# A nanobody against a DUF3303 domain

The most distinctive residue of this site is a phenylalanine that projects from a helix beside the target's strands, among other aromatic and aliphatic side chains. The target is a DUF3303 domain-containing protein from Candidatus Scatomorpha, and the binder was a nanobody. Every structure and outcome described here came from computation, and none was checked by experiment.

Target: MYRVYFIYPKDSKRFDENGLRPWVDWVLARLGSDCLGGGCGHADFVDTQPVFGTNFRALAYFDFSDRLFAFDTFNKNDFVAILDKMLDFTDKPPIIQGVFVD

Starting nanobody: EVQLQASGGGLVQAGGSLRLSCAASGSISIIIQMAWYRQSPGKERELVAKSIVGRLSYADSVKGRFTISNDAAKNTVDLQMNSLKPEDTAVYYCNADYLNMSESTFGTQNVWGQGTQVTVSS

Numbering runs sequentially along each chain, without an antibody scheme. Each candidate was built on the best design so far, called the reference, and compared with it.

## The CDR3 loop and the aromatic patch

We began with E103Q and S104L in CDR3, and predicted binding was far weaker. The binder's Glu103 had made a backbone hydrogen bond to the target's Arg67, which Ser104 only grazed. The candidate could not be placed reliably on the target, so neither substitution could be singled out.

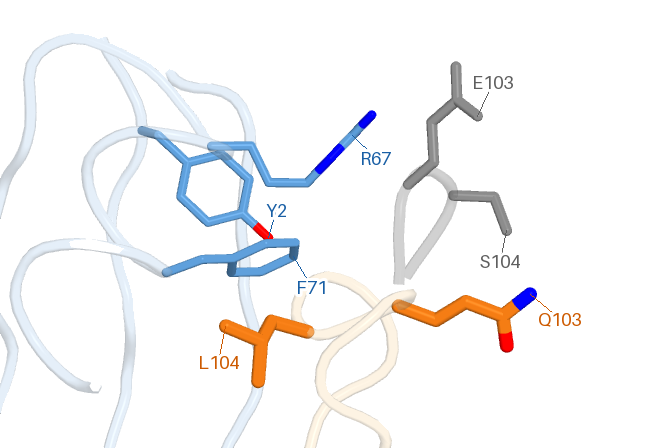
E103Q and S104L near the target's Tyr2, Arg67 and Phe71, with old side chains gray, new ones orange and target residues blue. In every panel, a dashed line is a polar contact in that particular model; the text counts only contacts that most of the models share.

F106G came out far behind in the prediction. The binder's Phe106 had rested against the target's Tyr2, Val4 and Phe71, that helix phenylalanine, while its backbone bonded to Gly98. With glycine, no dependable complex emerged, probably because a hydrophobic anchor was gone and the loop had loosened.

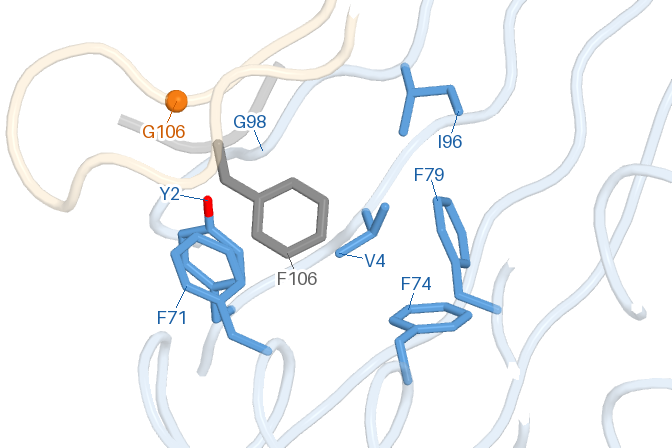
F106G with the target's Tyr2, Val4, Phe71 and Gly98.

F106L left predicted binding essentially unchanged. Leucine gave up the target's Tyr2 and Val4 but kept Phe71 and the Gly98 bond, and added a backbone hydrogen bond to Gln97. A greasy side chain apparently sufficed here without a ring.

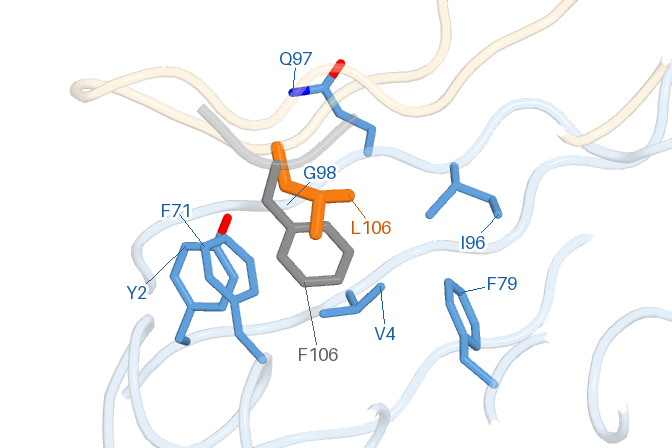
F106L with the target's Phe71, Gln97 and Gly98.

With F106W and G107A, the candidate was expected to be a stronger binder, and it became the reference. Tryptophan kept the old contacts and also reached the target's Arg67, Phe74, Phe79 and Ile96. Alanine, like glycine, only brushed Ile96 and Gln97. This comparison alone could not divide the credit.

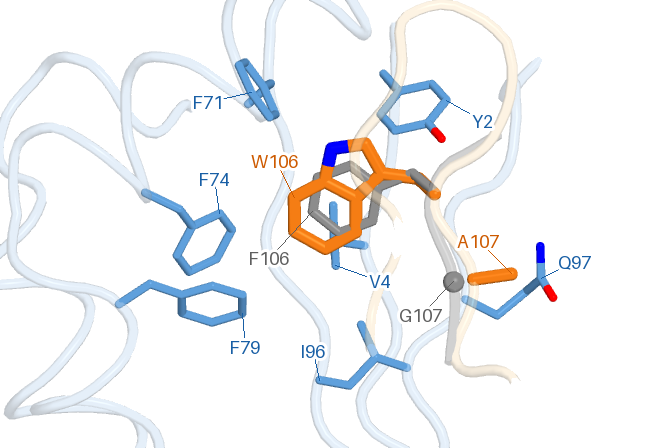
F106W and G107A with the target's Phe71, Phe74, Phe79 and Ile96.

Q33I in CDR1, together with T105E in CDR3, made predicted binding much weaker. The binder's Gln33 and Thr105 had only skimmed the target's Pro93 and Arg67, respectively. Such faint contacts did not explain why the modelled complex became uncertain.

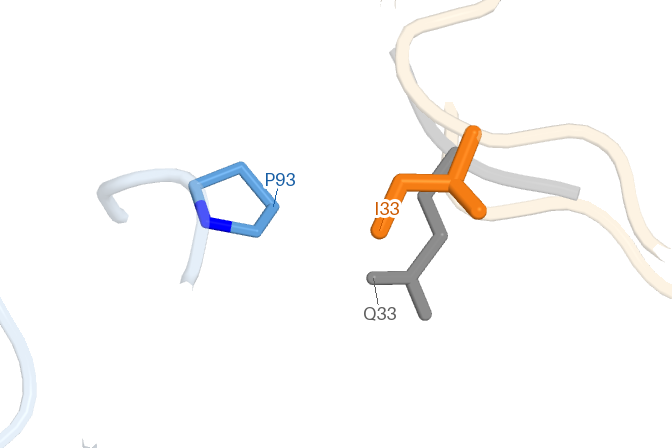
Q33I beside the target's Pro93.

W106F came out ahead in the prediction and became the reference. The smaller ring exchanged the target's Arg67 for Ala70, keeping Tyr2, Val4, Phe71, Phe74, Phe79 and Ile96. The design now differed from the start only by G107A, which isolated alanine as a gain. Perhaps it stiffened the loop and seated the neighboring ring more deeply.

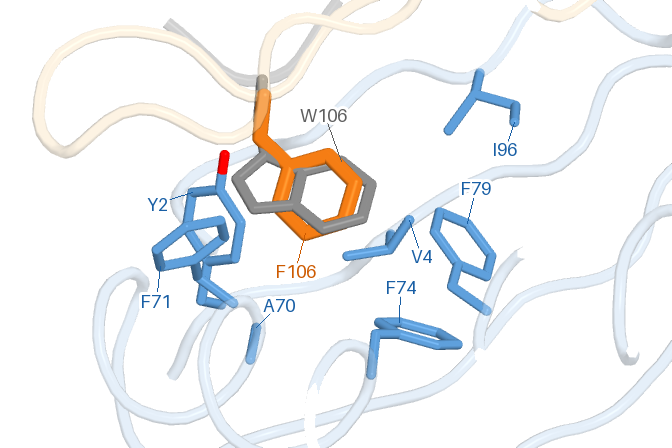
W106F among the target's Tyr2, Val4, Ala70, Phe71 and Phe74.

For F106L with A107P, predicted binding was far weaker. No convincing arrangement replaced the ring's contacts or alanine's light touch on the target's Ile96 and Gln97. Leucine had been tolerated earlier, so suspicion fell on proline, which restricts the backbone and lacks an amide hydrogen, though it was never tried alone.

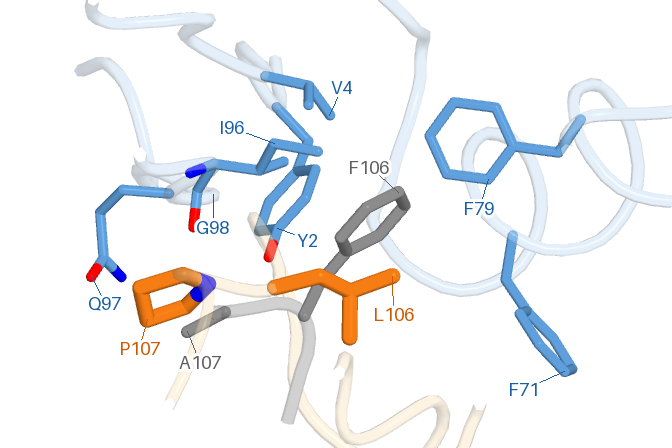
F106L and A107P with the target's Phe71, Ile96, Gln97 and Gly98.

## The loop around Pro93 and the adjoining strand

I52L in CDR2 drew level with the reference in the prediction and was not kept. Isoleucine had lain against the target's Leu87 and Pro93, and leucine extended this to Asp91 and Lys92. The binder's Ile32 meanwhile lost Pro93, and its Arg55 lost a hydrogen bond to the Leu87 backbone, possibly offsetting the gain.

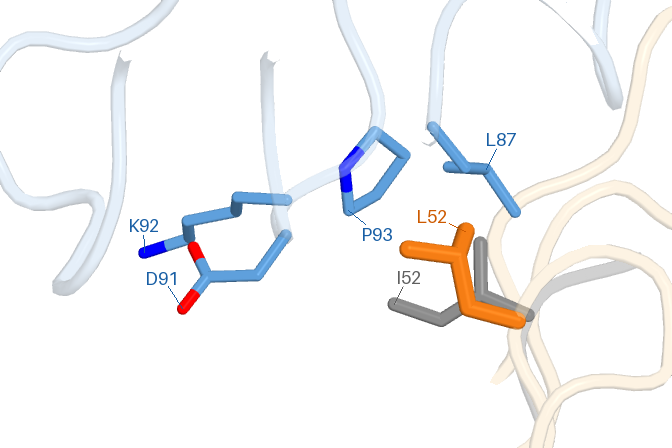
I52L with the target's Leu87, Asp91, Lys92 and Pro93.

D97F with T108V, both in CDR3, was expected to be a much weaker binder. The binder's Asp97 had sat at the margin of the target's Pro93, while Thr108 bonded to the Ile96 backbone through both main chain and side chain. The candidate found no reliable placement. Valine's missing hydroxyl or phenylalanine's bulk could have been responsible.

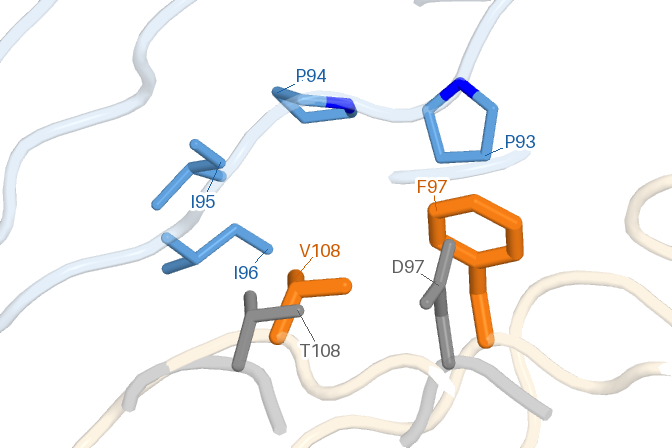
D97F and T108V along the target's Pro93, Pro94, Ile95 and Ile96.

I52L returned with T108S, and predicted binding was stronger, so both entered the reference. Leucine again spanned the target's Leu87, Asp91, Lys92 and Pro93. Serine kept threonine's hydrogen bonds and also nestled against Ile96. Elsewhere, the binder's Asp97 met Pro93, Met101 reached Asn75, and Ser104 made a backbone bond to Arg67.

Since I52L alone had been neutral, serine appeared to make the difference, at least alongside leucine. Shedding a methyl group may have let the backbones settle together.

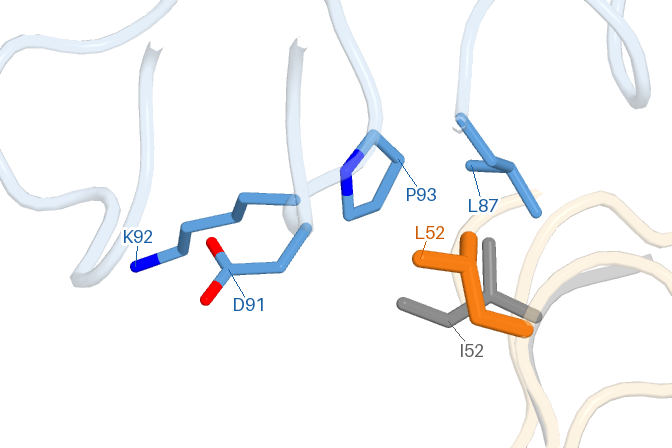
I52L against the target's Leu87, Asp91, Lys92 and Pro93.

L52E with E103F fell far behind in the prediction. The binder's Leu52 contacts and the Glu103 backbone bond to the target's Arg67 gave way to an uncertain complex. A carboxylate between the target's Leu87 and Pro93, close to Asp91, was plausibly costly, but the phenylalanine could also have contributed.

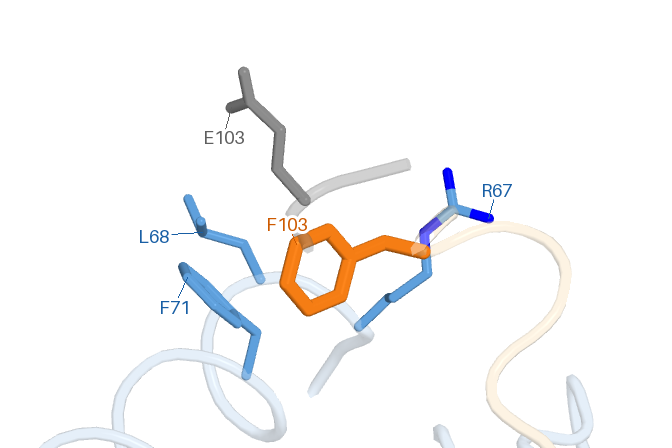
E103F near the target's Arg67, Leu68 and Phe71.

D97V with S104D made no appreciable difference to predicted binding, and the reference stayed. Valine still touched the target's Pro93, and aspartate preserved the bond to Arg67. That bond used the binder's backbone, which probably explained why the side chain could change.

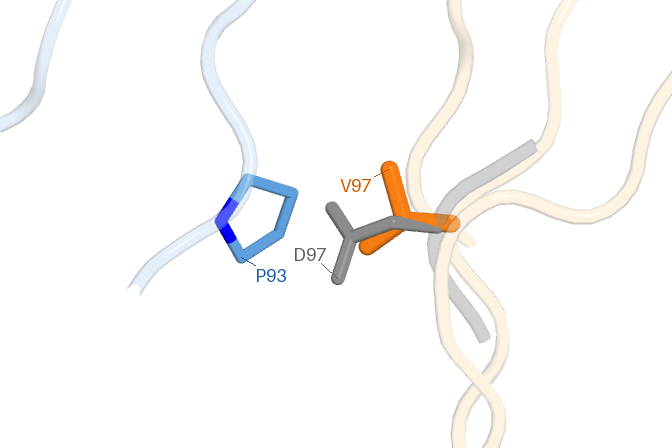
D97V beside the target's Pro93.

K50H in CDR2 was expected to be a weaker binder. Lysine had donated a hydrogen bond to the backbone of the target's Asp91, whereas the shorter histidine hardly reached that residue. The binder's Met101 and Ser104 also lost their links to Asn75 and Arg67, suggesting that lysine helped position the whole nanobody.

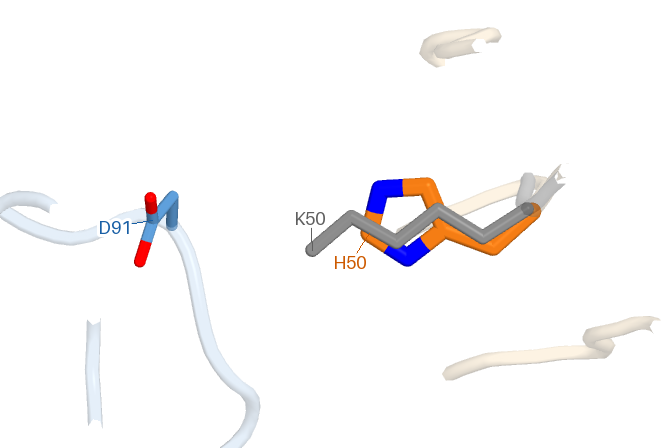
K50H near the target's Asp91.

## The helices and the rim of the site

S104T and T105S left the predicted strength where it was, and neither was retained. Threonine kept the backbone bond to the target's Arg67, and serine remained at its fringe. Exchanging these small polar side chains seemed to matter little.

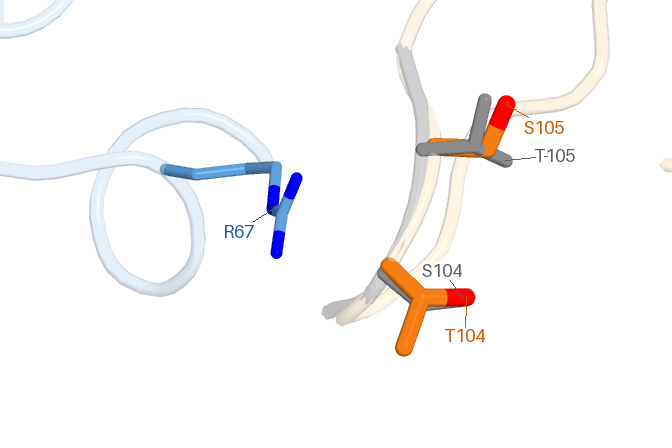
S104T and T105S beside the target's Arg67.

With V53H in CDR2 and F106Y, predicted binding became far weaker. The binder's Val53 had fitted against the target's Leu83, Asp84 and Leu87, and Phe106 had occupied the aromatic patch. Both substitutions brought polar groups to largely greasy surfaces, and either could have explained the lack of a credible complex.

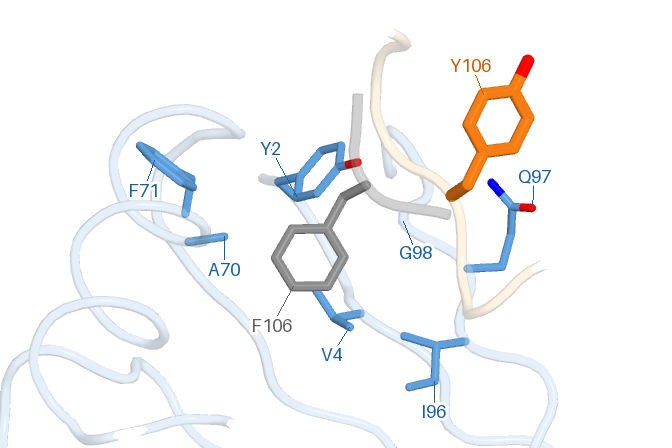
F106Y with the target's Tyr2, Val4, Phe71 and Ile96.

R55Y in CDR2, paired with F106W, came out far behind in the prediction. The binder's Arg55 had formed a salt bridge and a hydrogen bond with the target's Asp84 while leaning on Leu87. The candidate's position could not be established. Tryptophan had been accommodated before, so the lost charge pair was the likelier cause, though it was not isolated.

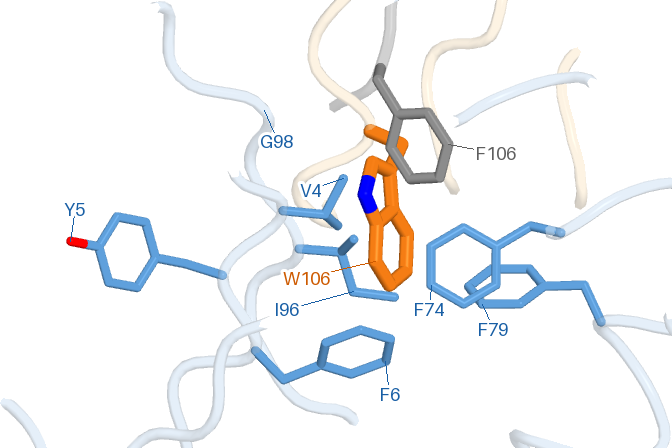
F106W with the target's Val4, Phe74, Phe79 and Ile96.

T105M was expected to bind about as well as the reference and was set aside. Methionine, like threonine, merely skirted the target's Arg67, so its extra hydrophobic surface apparently found no partner.

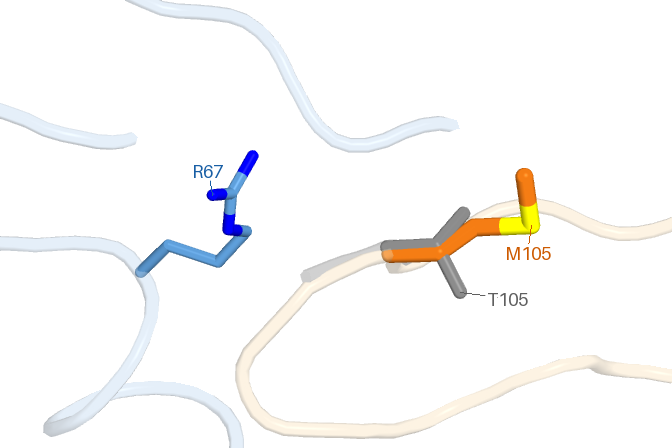
T105M near the target's Arg67.

D97H with A107G tied in the prediction and was not adopted. Histidine kept the target's Pro93 and added a hydrogen bond to the Pro94 backbone, while glycine stayed marginal to Ile96 and Gln97. The new bond may have offset the loss of alanine, or alanine may have mattered less by now.

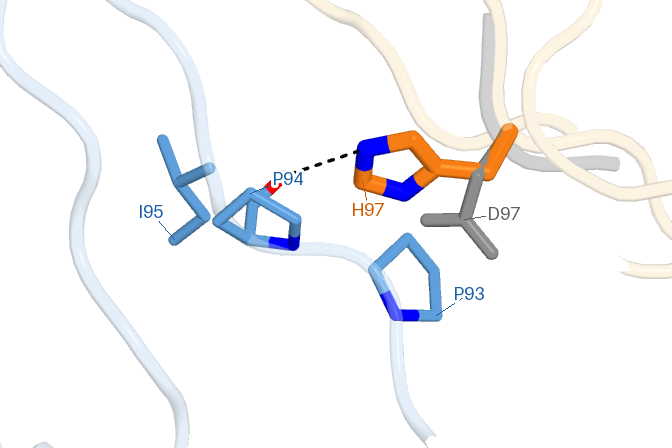
D97H with the target's Pro93, Pro94 and Ile95.

I32V in CDR1 and L52R gave far weaker predicted binding. The binder's Ile32 and Leu52 had both covered the target's Pro93, and the candidate yielded no trustworthy complex. As with glutamate, a charge at position 52 may have suited this surface poorly, although both charges came with another substitution.

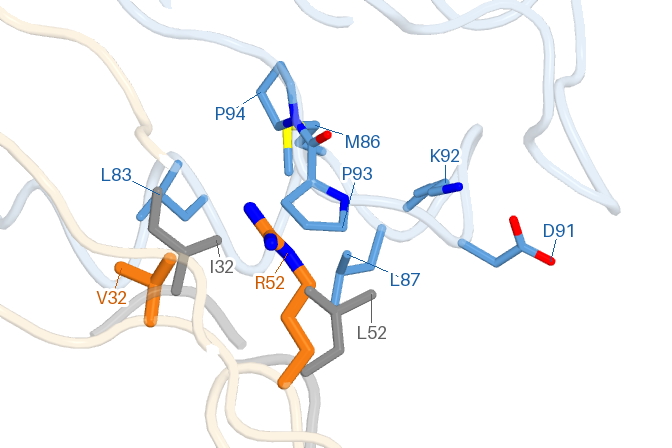
I32V and L52R with the target's Leu87, Asp91, Lys92 and Pro93.

## The whole interface

The best design carried I52L, G107A and T108S. Its predicted binding was far stronger than that of the start, and its interface was modelled with confidence.

Final nanobody: EVQLQASGGGLVQAGGSLRLSCAASGSISIIIQMAWYRQSPGKERELVAKSLVGRLSYADSVKGRFTISNDAAKNTVDLQMNSLKPEDTAVYYCNADYLNMSESTFASQNVWGQGTQVTVSS

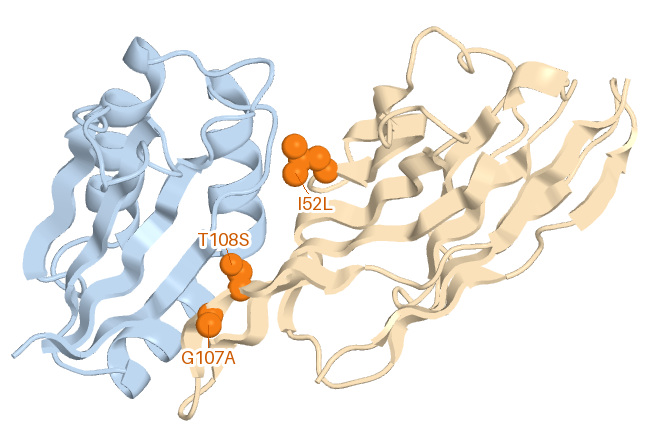
The final complex, with the target pale blue, the binder pale orange and side chains that differ from the start as orange spheres.

The predictions favored a hydrophobic anchor at binder position 106, against the target's Tyr2, Val4, Phe71, Phe74 and Ile96. Phenylalanine beat tryptophan, and leucine matched it in the starting design. Alanine at 107 and serine at 108 suited the segment that bonded to the target's strand at Gly98 and Ile96. The binder's Ile30, Leu99 and Met101 covered the target's Phe79, but were never varied.

In CDR2, the favored design had aliphatic side chains at 52 and 53 over the target's Leu87, lysine at 50 reaching the Asp91 backbone, and arginine at 55 paired with Asp84. Binder positions 97, 104 and 105 accepted several replacements, though not in every combination.

The predictions argued most directly against glycine at 106 and histidine at 50. On the less certain evidence of paired substitutions, they also disfavored charge at 52, polar rings at 53 and 106, proline at 107, and losing Glu103, Arg55 or the hydroxyl at 108.